Designing a nanobody against a DUF3343 domain-containing protein

Target, a DUF3343 domain-containing protein from unclassified Bacillota: MERYLLVARSITHAQQMMKVLDRAGIRTRVLRASAELTGRGCGYTLEVAERNYAAAIRRLQDAQVEPVKIVRR

Starting binder, a nanobody (VHH): QVQLQESGGGLVQPGGSLRLSCSASGSLTNIIAMGWYRQALGKQRELVANIFSGGAILYIDSVKGRFTISRDNAKNMVYLQMNSLKPEDTAVYFCNAEIYLSPRSTETYNYWGQGTQVTVSS

Here is the predicted structure of the unmutated complex.
Amino acid sequence: MERYLLVARSITHAQQMMKVLDRAGIRTRVLRASAELTGRGCGYTLEVAERNYAAAIRRLQDAQVEPVKIVRR
Amino acid sequence: QVQLQESGGGLVQPGGSLRLSCSASGSLTNIIAMGWYRQALGKQRELVANIFSGGAILYIDSVKGRFTISRDNAKNMVYLQMNSLKPEDTAVYFCNAEIYLSPRSTETYNYWGQGTQVTVSS
Repeated sequence: MERYLLVARSITHAQQMMKVLDRAGIRTRVLRASAELTGRGCGYTLEVAERNYAAAIRRLQDAQVEPVKIVRR
Repeated sequence: QVQLQESGGGLVQPGGSLRLSCSASGSLTNIIAMGWYRQALGKQRELVANIFSGGAILYIDSVKGRFTISRDNAKNMVYLQMNSLKPEDTAVYFCNAEIYLSPRSTETYNYWGQGTQVTVSS
């Protein structure tokens, strides 16, 4: 079972991403992001299931609220 | 019009607990999220926790594991259970509801309560 982590720049960015995905009916789970994962200070990630990934990315692109990094797990 | 009313604030010792409640009067439609913000003296208002209409929950790092947000849709209530309180949690806590202005709009509006004081002091 594969998951994607959509890395947010800040808590405000994470809130905006969550608003977009929630309106689209896409389930997310919020996880802490380590500095190693973000390439900067600690931050927030939204975990989405593989089956929802394409839809999630399209919605975030359309809303111009794209993650700063995407990590597959 | 929607009005939000907080209750449950007060004075508590470090390590103590409080449960904040927020009731919404009126009809909330097109809800994005309901949640709690706080403002300490001399600081800007900051998010504490949000619960989105689809059920996703966001906590700031400083409260994760200590605070629990929940919502009772039947009663139009949102709650914040605050455990293991610390002096740095001292602030006025505000209930917030964010909505879309219409089902097809991307414009949003925020409703705010008047706030309830939480003081954590020995």

Residues are numbered sequentially along each chain, not by an antibody scheme. The target's site has a hydrophobic patch (I11, M18, V30, Y44) beside a polar helix face (Q15, K19, D22, R23). The binder's CDR2 loop spans both, its CDR3 loop meets target K19 and R23, and its framework reaches target R32. All structures here are computed, and every reported effect comes from a model's assessment of the interface, not from measurement.

1. Problem: Is A56->S with S102->G an upgrade? Solution: Yes, a large predicted upgrade. In CDR2, A56 only grazes target M18 and T28, whereas serine adds a hydroxyl that hydrogen-bonds to the T28 backbone. In CDR3, position 102 brushes target R23 both before and after. The new bond is a plausible cause, though the changes are not tested separately. Both enter the working design.

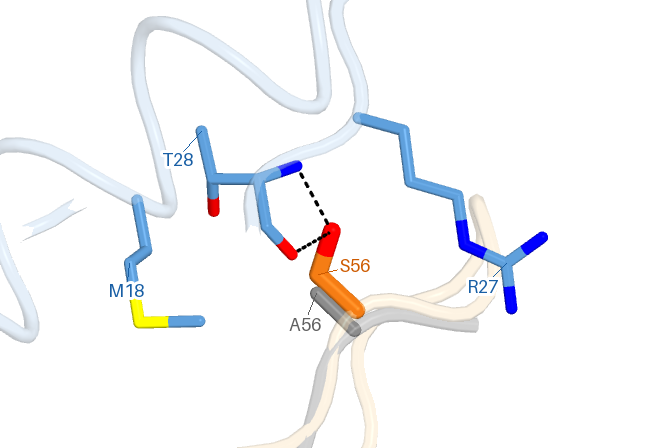
A56->S near target M18, R27 and T28, with the old side chain gray, the new one orange and target residues blue. In every panel, a dashed line is a polar contact in that particular model; the text goes by what most predictions agree on, which may be fewer bonds.

2. Problem: Give me a call on I32->A, L58->F and N110->H: keep, cut, or indifferent? Solution: Keep; predicted binding improves greatly. In CDR2, F58 retains leucine's contacts with target I11, M18, V30 and Y44 but leaves Q15, and its broad ring may suit that hydrophobic patch better. In CDR1, I32 rests against target K19, while alanine only grazes target D22. Position 110 in CDR3 makes no lasting contact either way. Elsewhere, binder F52, T106 and T108 gain contacts with target Q15, V20 and K19 respectively, as the framework loosens its hold on target I11 and Q15. No single change can claim the credit, and all three join the working design.

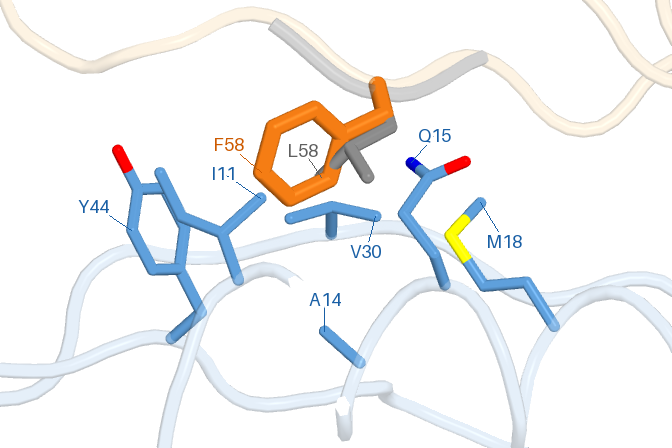
L58->F among target I11, A14, Q15, M18, V30 and Y44.

3. Problem: May I ask whether Y100->E with R104->E is good or bad news? Solution: Very bad news for predicted binding. In CDR3, Y100 hydrogen-bonds to the backbone of target K19 and lies against target R23, which binder R104 only brushes. Glutamates might seem natural partners for those basic residues, but the variant cannot be placed reliably. Opposite charge may be a poor substitute for the tyrosine's ring and reach. Neither change stays.

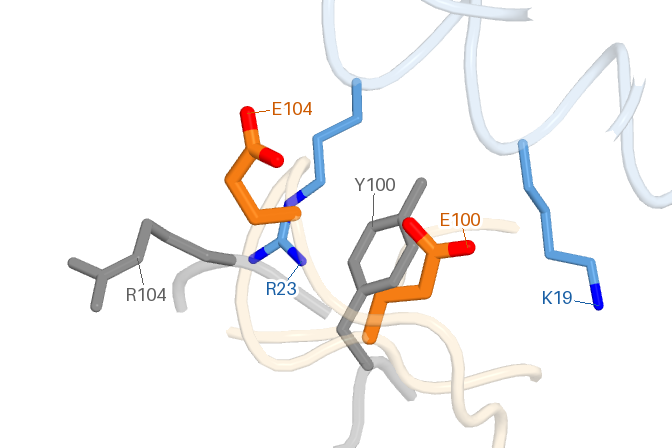
Y100->E and R104->E overlaid on the working design's pose, with target K19 and R23.

4. Problem: What happens to binding if we go with N30->Q, F52->Y and S53->N? Solution: It is predicted to weaken. In CDR2, Y52 keeps phenylalanine's packing against target M18, K19 and D22 but loses Q15. Position 53 keeps its backbone bond to target D22, and position 30 in CDR1 newly grazes target R23. Binder N50 loses its hydrogen bond to target Q15, and binder T106 leaves target V20, so the cost may fall partly on unchanged residues. The working design stands.

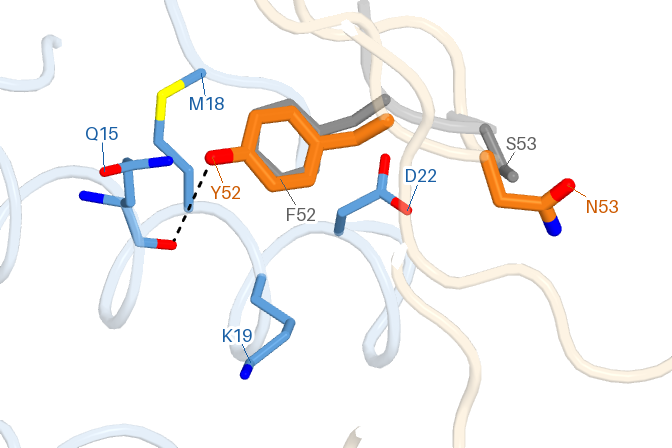
F52->Y and S53->N beside target Q15, M18, K19 and D22.

5. Problem: Quick sanity check on G55->Y with P103->Y: gain, loss, or wash? Solution: A large predicted loss. P103 in CDR3 makes a backbone hydrogen bond to target R23, while tyrosine there finds no stable contact; proline's rigidity may help shape the loop. In CDR2, Y55 merely skims target D22, as glycine does, and neighboring G54 loses its backbone bond to target R27. Both changes are dropped.

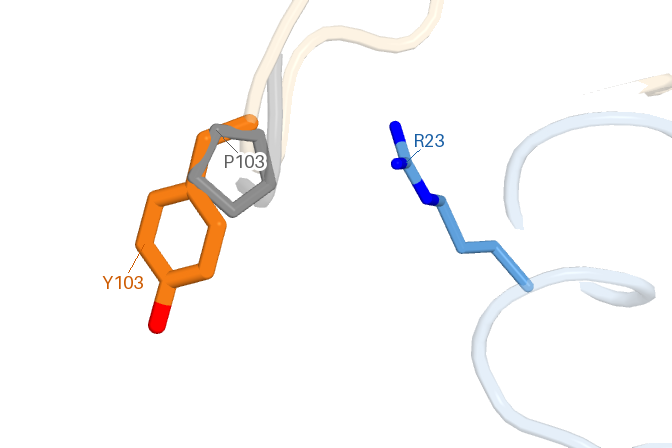
P103->Y near target R23.

6. Problem: Is F52->Y with R104->Q an upgrade? Solution: No, a predicted downgrade. Y52 hydrogen-bonds to the backbone of target Q15, and position 104 still only brushes target R23. Binder Y37 and G55 gain bonds to target Q15 and D22 respectively. Yet, as in variant 4, binder N50 and T106 lose their contacts, which casts suspicion on the shared tyrosine. Extra hydrogen bonds need not make a better interface. The variant is set aside.

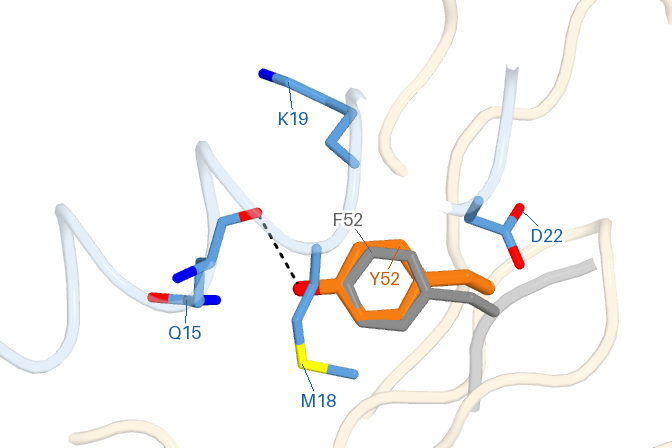
F52->Y with target Q15, M18, K19 and D22.

7. Problem: Your call on G55->W, S56->Q and E98->Q: keep, cut, or indifferent? Solution: Cut; predicted binding worsens sharply. E98 in CDR3 forms a salt bridge with target K19, which neutral glutamine cannot do. The larger CDR2 side chains may also crowd the spot where S56 bonds to target T28. With no dependable pose for the variant, both explanations remain guesses.

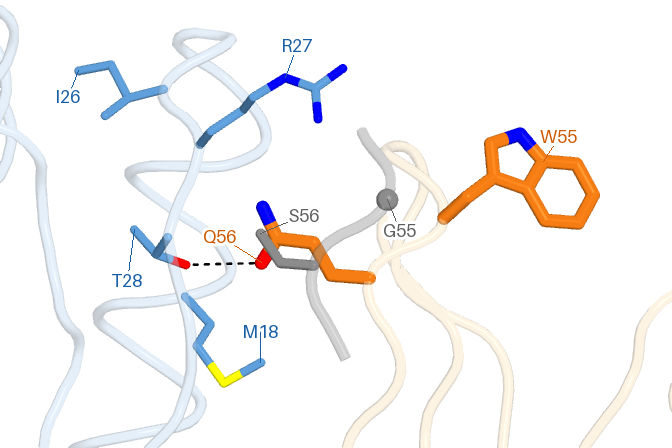
S56->Q and G55->W near target M18, I26, R27 and T28.

8. Problem: Would you mind saying whether F58->L with Y100->F is good or bad news? Solution: Very bad news, the model predicts. The binder shifts: L58 leaves the hydrophobic patch to graze target I70 and R72, and F100 lies against target R58 instead of R23. Binder G54 and S56 lose their bonds to target R27 and T28. Since leucine occupies the original site in the starting design, removing the Y100 hydroxyl may contribute to the move. Neither change is kept.

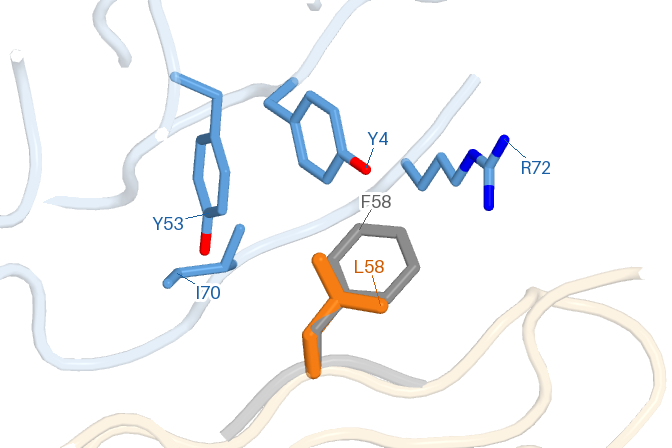
F58->L with the earlier binder overlaid on the variant's pose, near target Y4, Y53, I70 and R72.

9. Problem: What happens to binding with G54->L and F58->V? Solution: It gets much weaker in the prediction. In CDR2, L54 keeps glycine's backbone bonds and adds packing against target D22, G25 and I26. V58 still reaches target I11, V30 and Y44 but exchanges M18 for Q15, and binder F52 loses target D22. Framework contacts also rearrange. Valine may be too short to cover the patch, or leucine may strain the loop. The working design is unchanged.

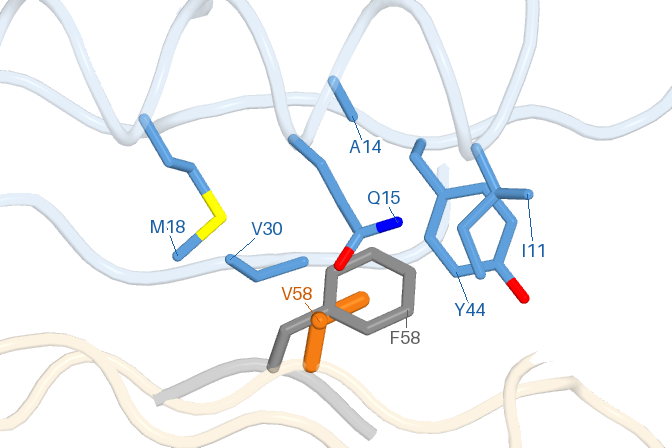
F58->V among target I11, A14, Q15, M18, V30 and Y44.

10. Problem: Quick check on F52->H, G55->D and S56->W: gain, loss, or wash? Solution: A heavy predicted loss. Histidine puts a more polar ring where F52 meets target M18, aspartate brings negative charge near target D22, and tryptophan replaces the small serine bonded to target T28. Any could hurt, but no trustworthy pose emerges to tell them apart. All are discarded.

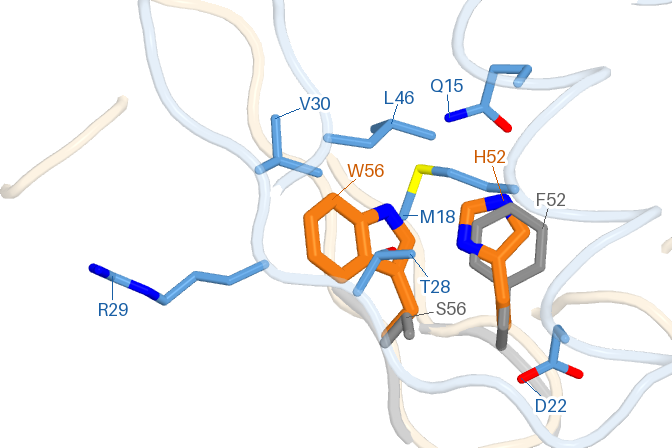
S56->W and F52->H overlaid on the working design's pose, with target residues including Q15, M18, D22 and T28.

11. Problem: Do S53->M, S56->D and T108->R make an upgrade? Solution: No, a steep predicted downgrade. The original residues hydrogen-bond to target D22, T28 and K19 respectively. Aspartate lacks serine's hydroxyl donor, and arginine in CDR3 could repel target K19. These are inferences, because the model cannot settle on a placement. The working design stays.

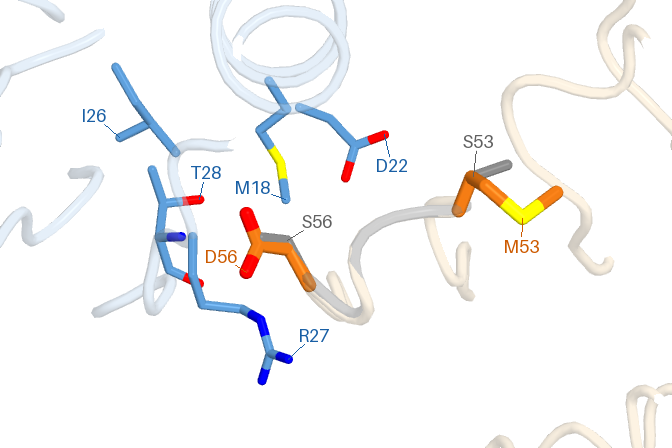
S56->D and S53->M overlaid on the working design's pose, with target M18, D22, I26, R27 and T28.

12. Problem: Give me a call on S56->G with F58->Y: keep, cut, or indifferent? Solution: Cut; modelled binding is far worse. Glycine gives up the bond to target T28 and only grazes M18, while binder G54 loses its bond to target R27. Y58 touches the same target residues as phenylalanine. The lost bonds offer the simplest explanation, though a hydroxyl on the hydrophobic patch could also carry a cost.

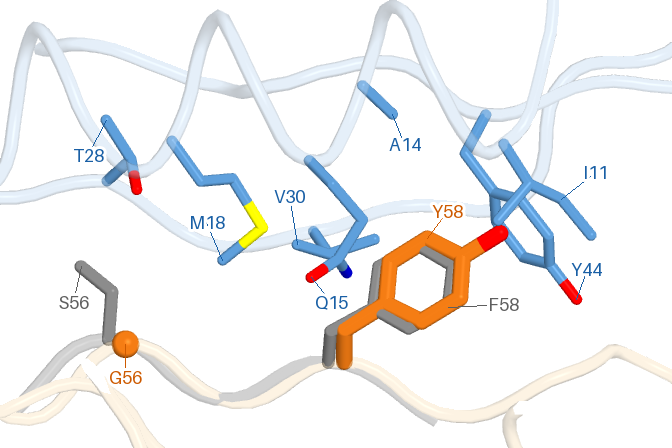
F58->Y and S56->G with target residues including I11, M18, T28, V30 and Y44.

13. Problem: May I ask whether S56->F, E98->M and G102->S are good or bad news? Solution: Very bad news for expected binding. The binder adopts a different pose, with F56 against target I57 and Q61, M98 against target Y53, and S102 without a steady partner. Gone are the bond to target T28, the salt bridge to target K19 and the backbone bond that G102 now makes to target R23 in the working design. Those polar links may help position the binder. Nothing is carried forward.

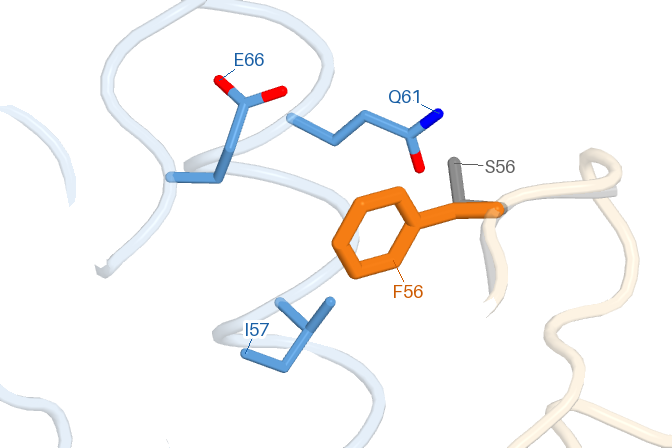
S56->F with the earlier binder overlaid on the variant's pose, near target I57, Q61 and E66.

14. Problem: What happens if we go with F58->V and Y100->Q? Solution: Predicted binding gets far weaker. The variant removes one aromatic ring from the target's hydrophobic patch and another from beside target R23. Smaller side chains probably cover both surfaces less well, although the pose is too uncertain to show new contacts. The working design keeps both rings.

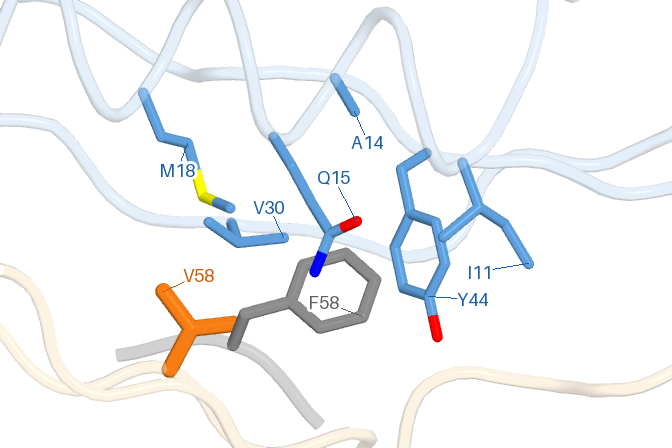
F58->V near target I11, A14, Q15, M18, V30 and Y44.

15. Problem: Sanity check on F52->Y with Y100->T: gain, loss, or wash? Solution: A large computed loss. T100 loses the bond to target K19 and scarcely reaches R23. Y52 bonds to the backbone of target Q15, while binder N50 again loses its bond to that residue. Despite some new contacts elsewhere, CDR2 also loses its bonds to target R27 and T28. The drop exceeds those in variants 4 and 6, suggesting that Y100 matters. Both changes are left behind.

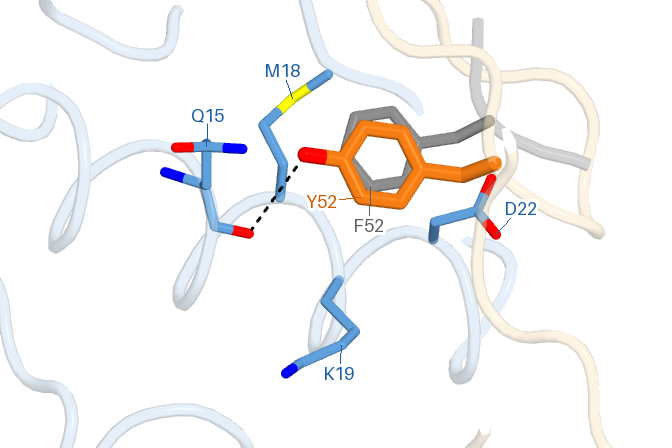
F52->Y beside target Q15, M18, K19 and D22.

16. Problem: Are S56->A, F58->M and R104->K an upgrade? Solution: No, a major predicted downgrade. Alanine loses serine's bond to target T28. Flexible M58 keeps target I11 and V30 but trades M18 and Y44 for A14 and Q15, while K104 brushes target R23 as arginine does. The framework gains contacts, which apparently cannot offset these and other losses in CDR2. The working design holds.

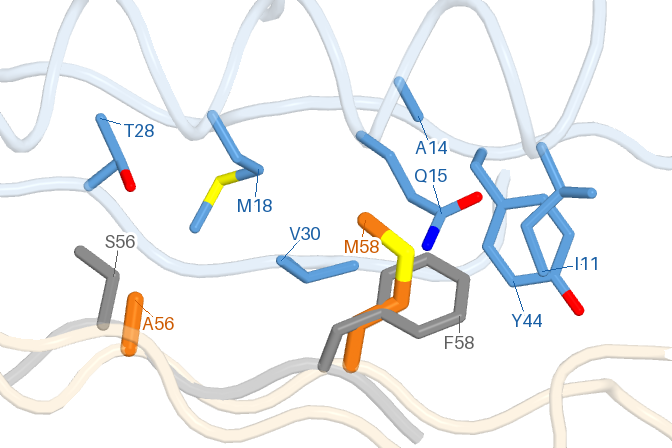
F58->M and S56->A with target I11, A14, Q15, M18, T28, V30 and Y44.

17. Problem: Your call on A32->F with S56->L: keep, cut, or indifferent? Solution: Cut; predicted binding worsens greatly. Leucine's side chain cannot hydrogen-bond to target T28, and phenylalanine adds bulk where A32 only skims target D22. Crowding is possible, but there is no reliable pose to confirm it.

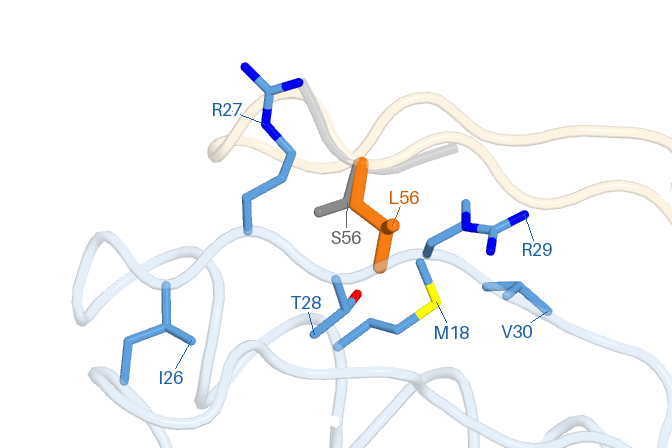
S56->L overlaid on the working design's pose, with target M18 and I26 through V30.

The best design overall is variant 2, which carries I32->A, A56->S, L58->F, S102->G and N110->H. It is predicted to bind far better than the start, and its interface is modelled with confidence.

Final sequence: QVQLQESGGGLVQPGGSLRLSCSASGSLTNIAAMGWYRQALGKQRELVANIFSGGSIFYIDSVKGRFTISRDNAKNMVYLQMNSLKPEDTAVYFCNAEIYLGPRSTETYHYWGQGTQVTVSS

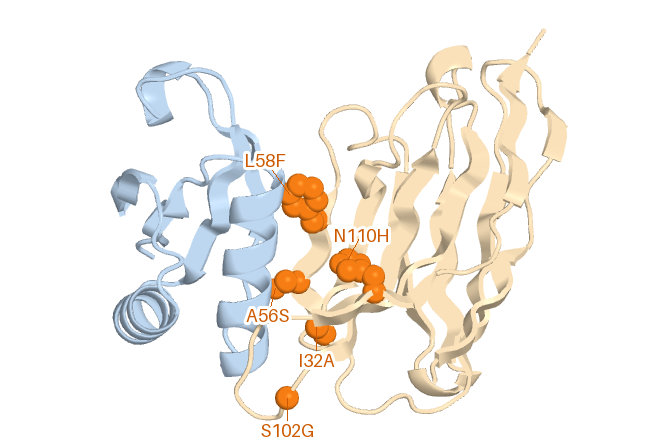
The whole final complex, with the target pale blue, the binder pale orange and side chains that differ from the start as orange spheres.

What does this target want from a binder? In CDR2, the predictions favor phenylalanine at 58 across target I11, M18, V30 and Y44, phenylalanine at 52 along the helix, and a small hydrogen-bonding serine at 56 facing the target T28 backbone. Around them, binder N50 bonds to target Q15, and backbone bonds from binder S53 and G54 hold target D22, with G54 also reaching target R27.

In CDR3, they favor a negative charge at 98 for target K19, tyrosine at 100 for target K19 and R23, and a loop in which G102, P103 and S105 make backbone bonds to target R23. Binder T106 and T108 add contacts with target V20 and K19, and framework D61 pairs with target R32.

The predictions disfavor variants with non-aromatic side chains at 58 or 100, more polar rings at 52 or 58, added bulk at 54 to 56, or a neutral residue at 98. Because every variant combines changes, these preferences are best read as patterns across variants, with the share of each single residue still uncertain.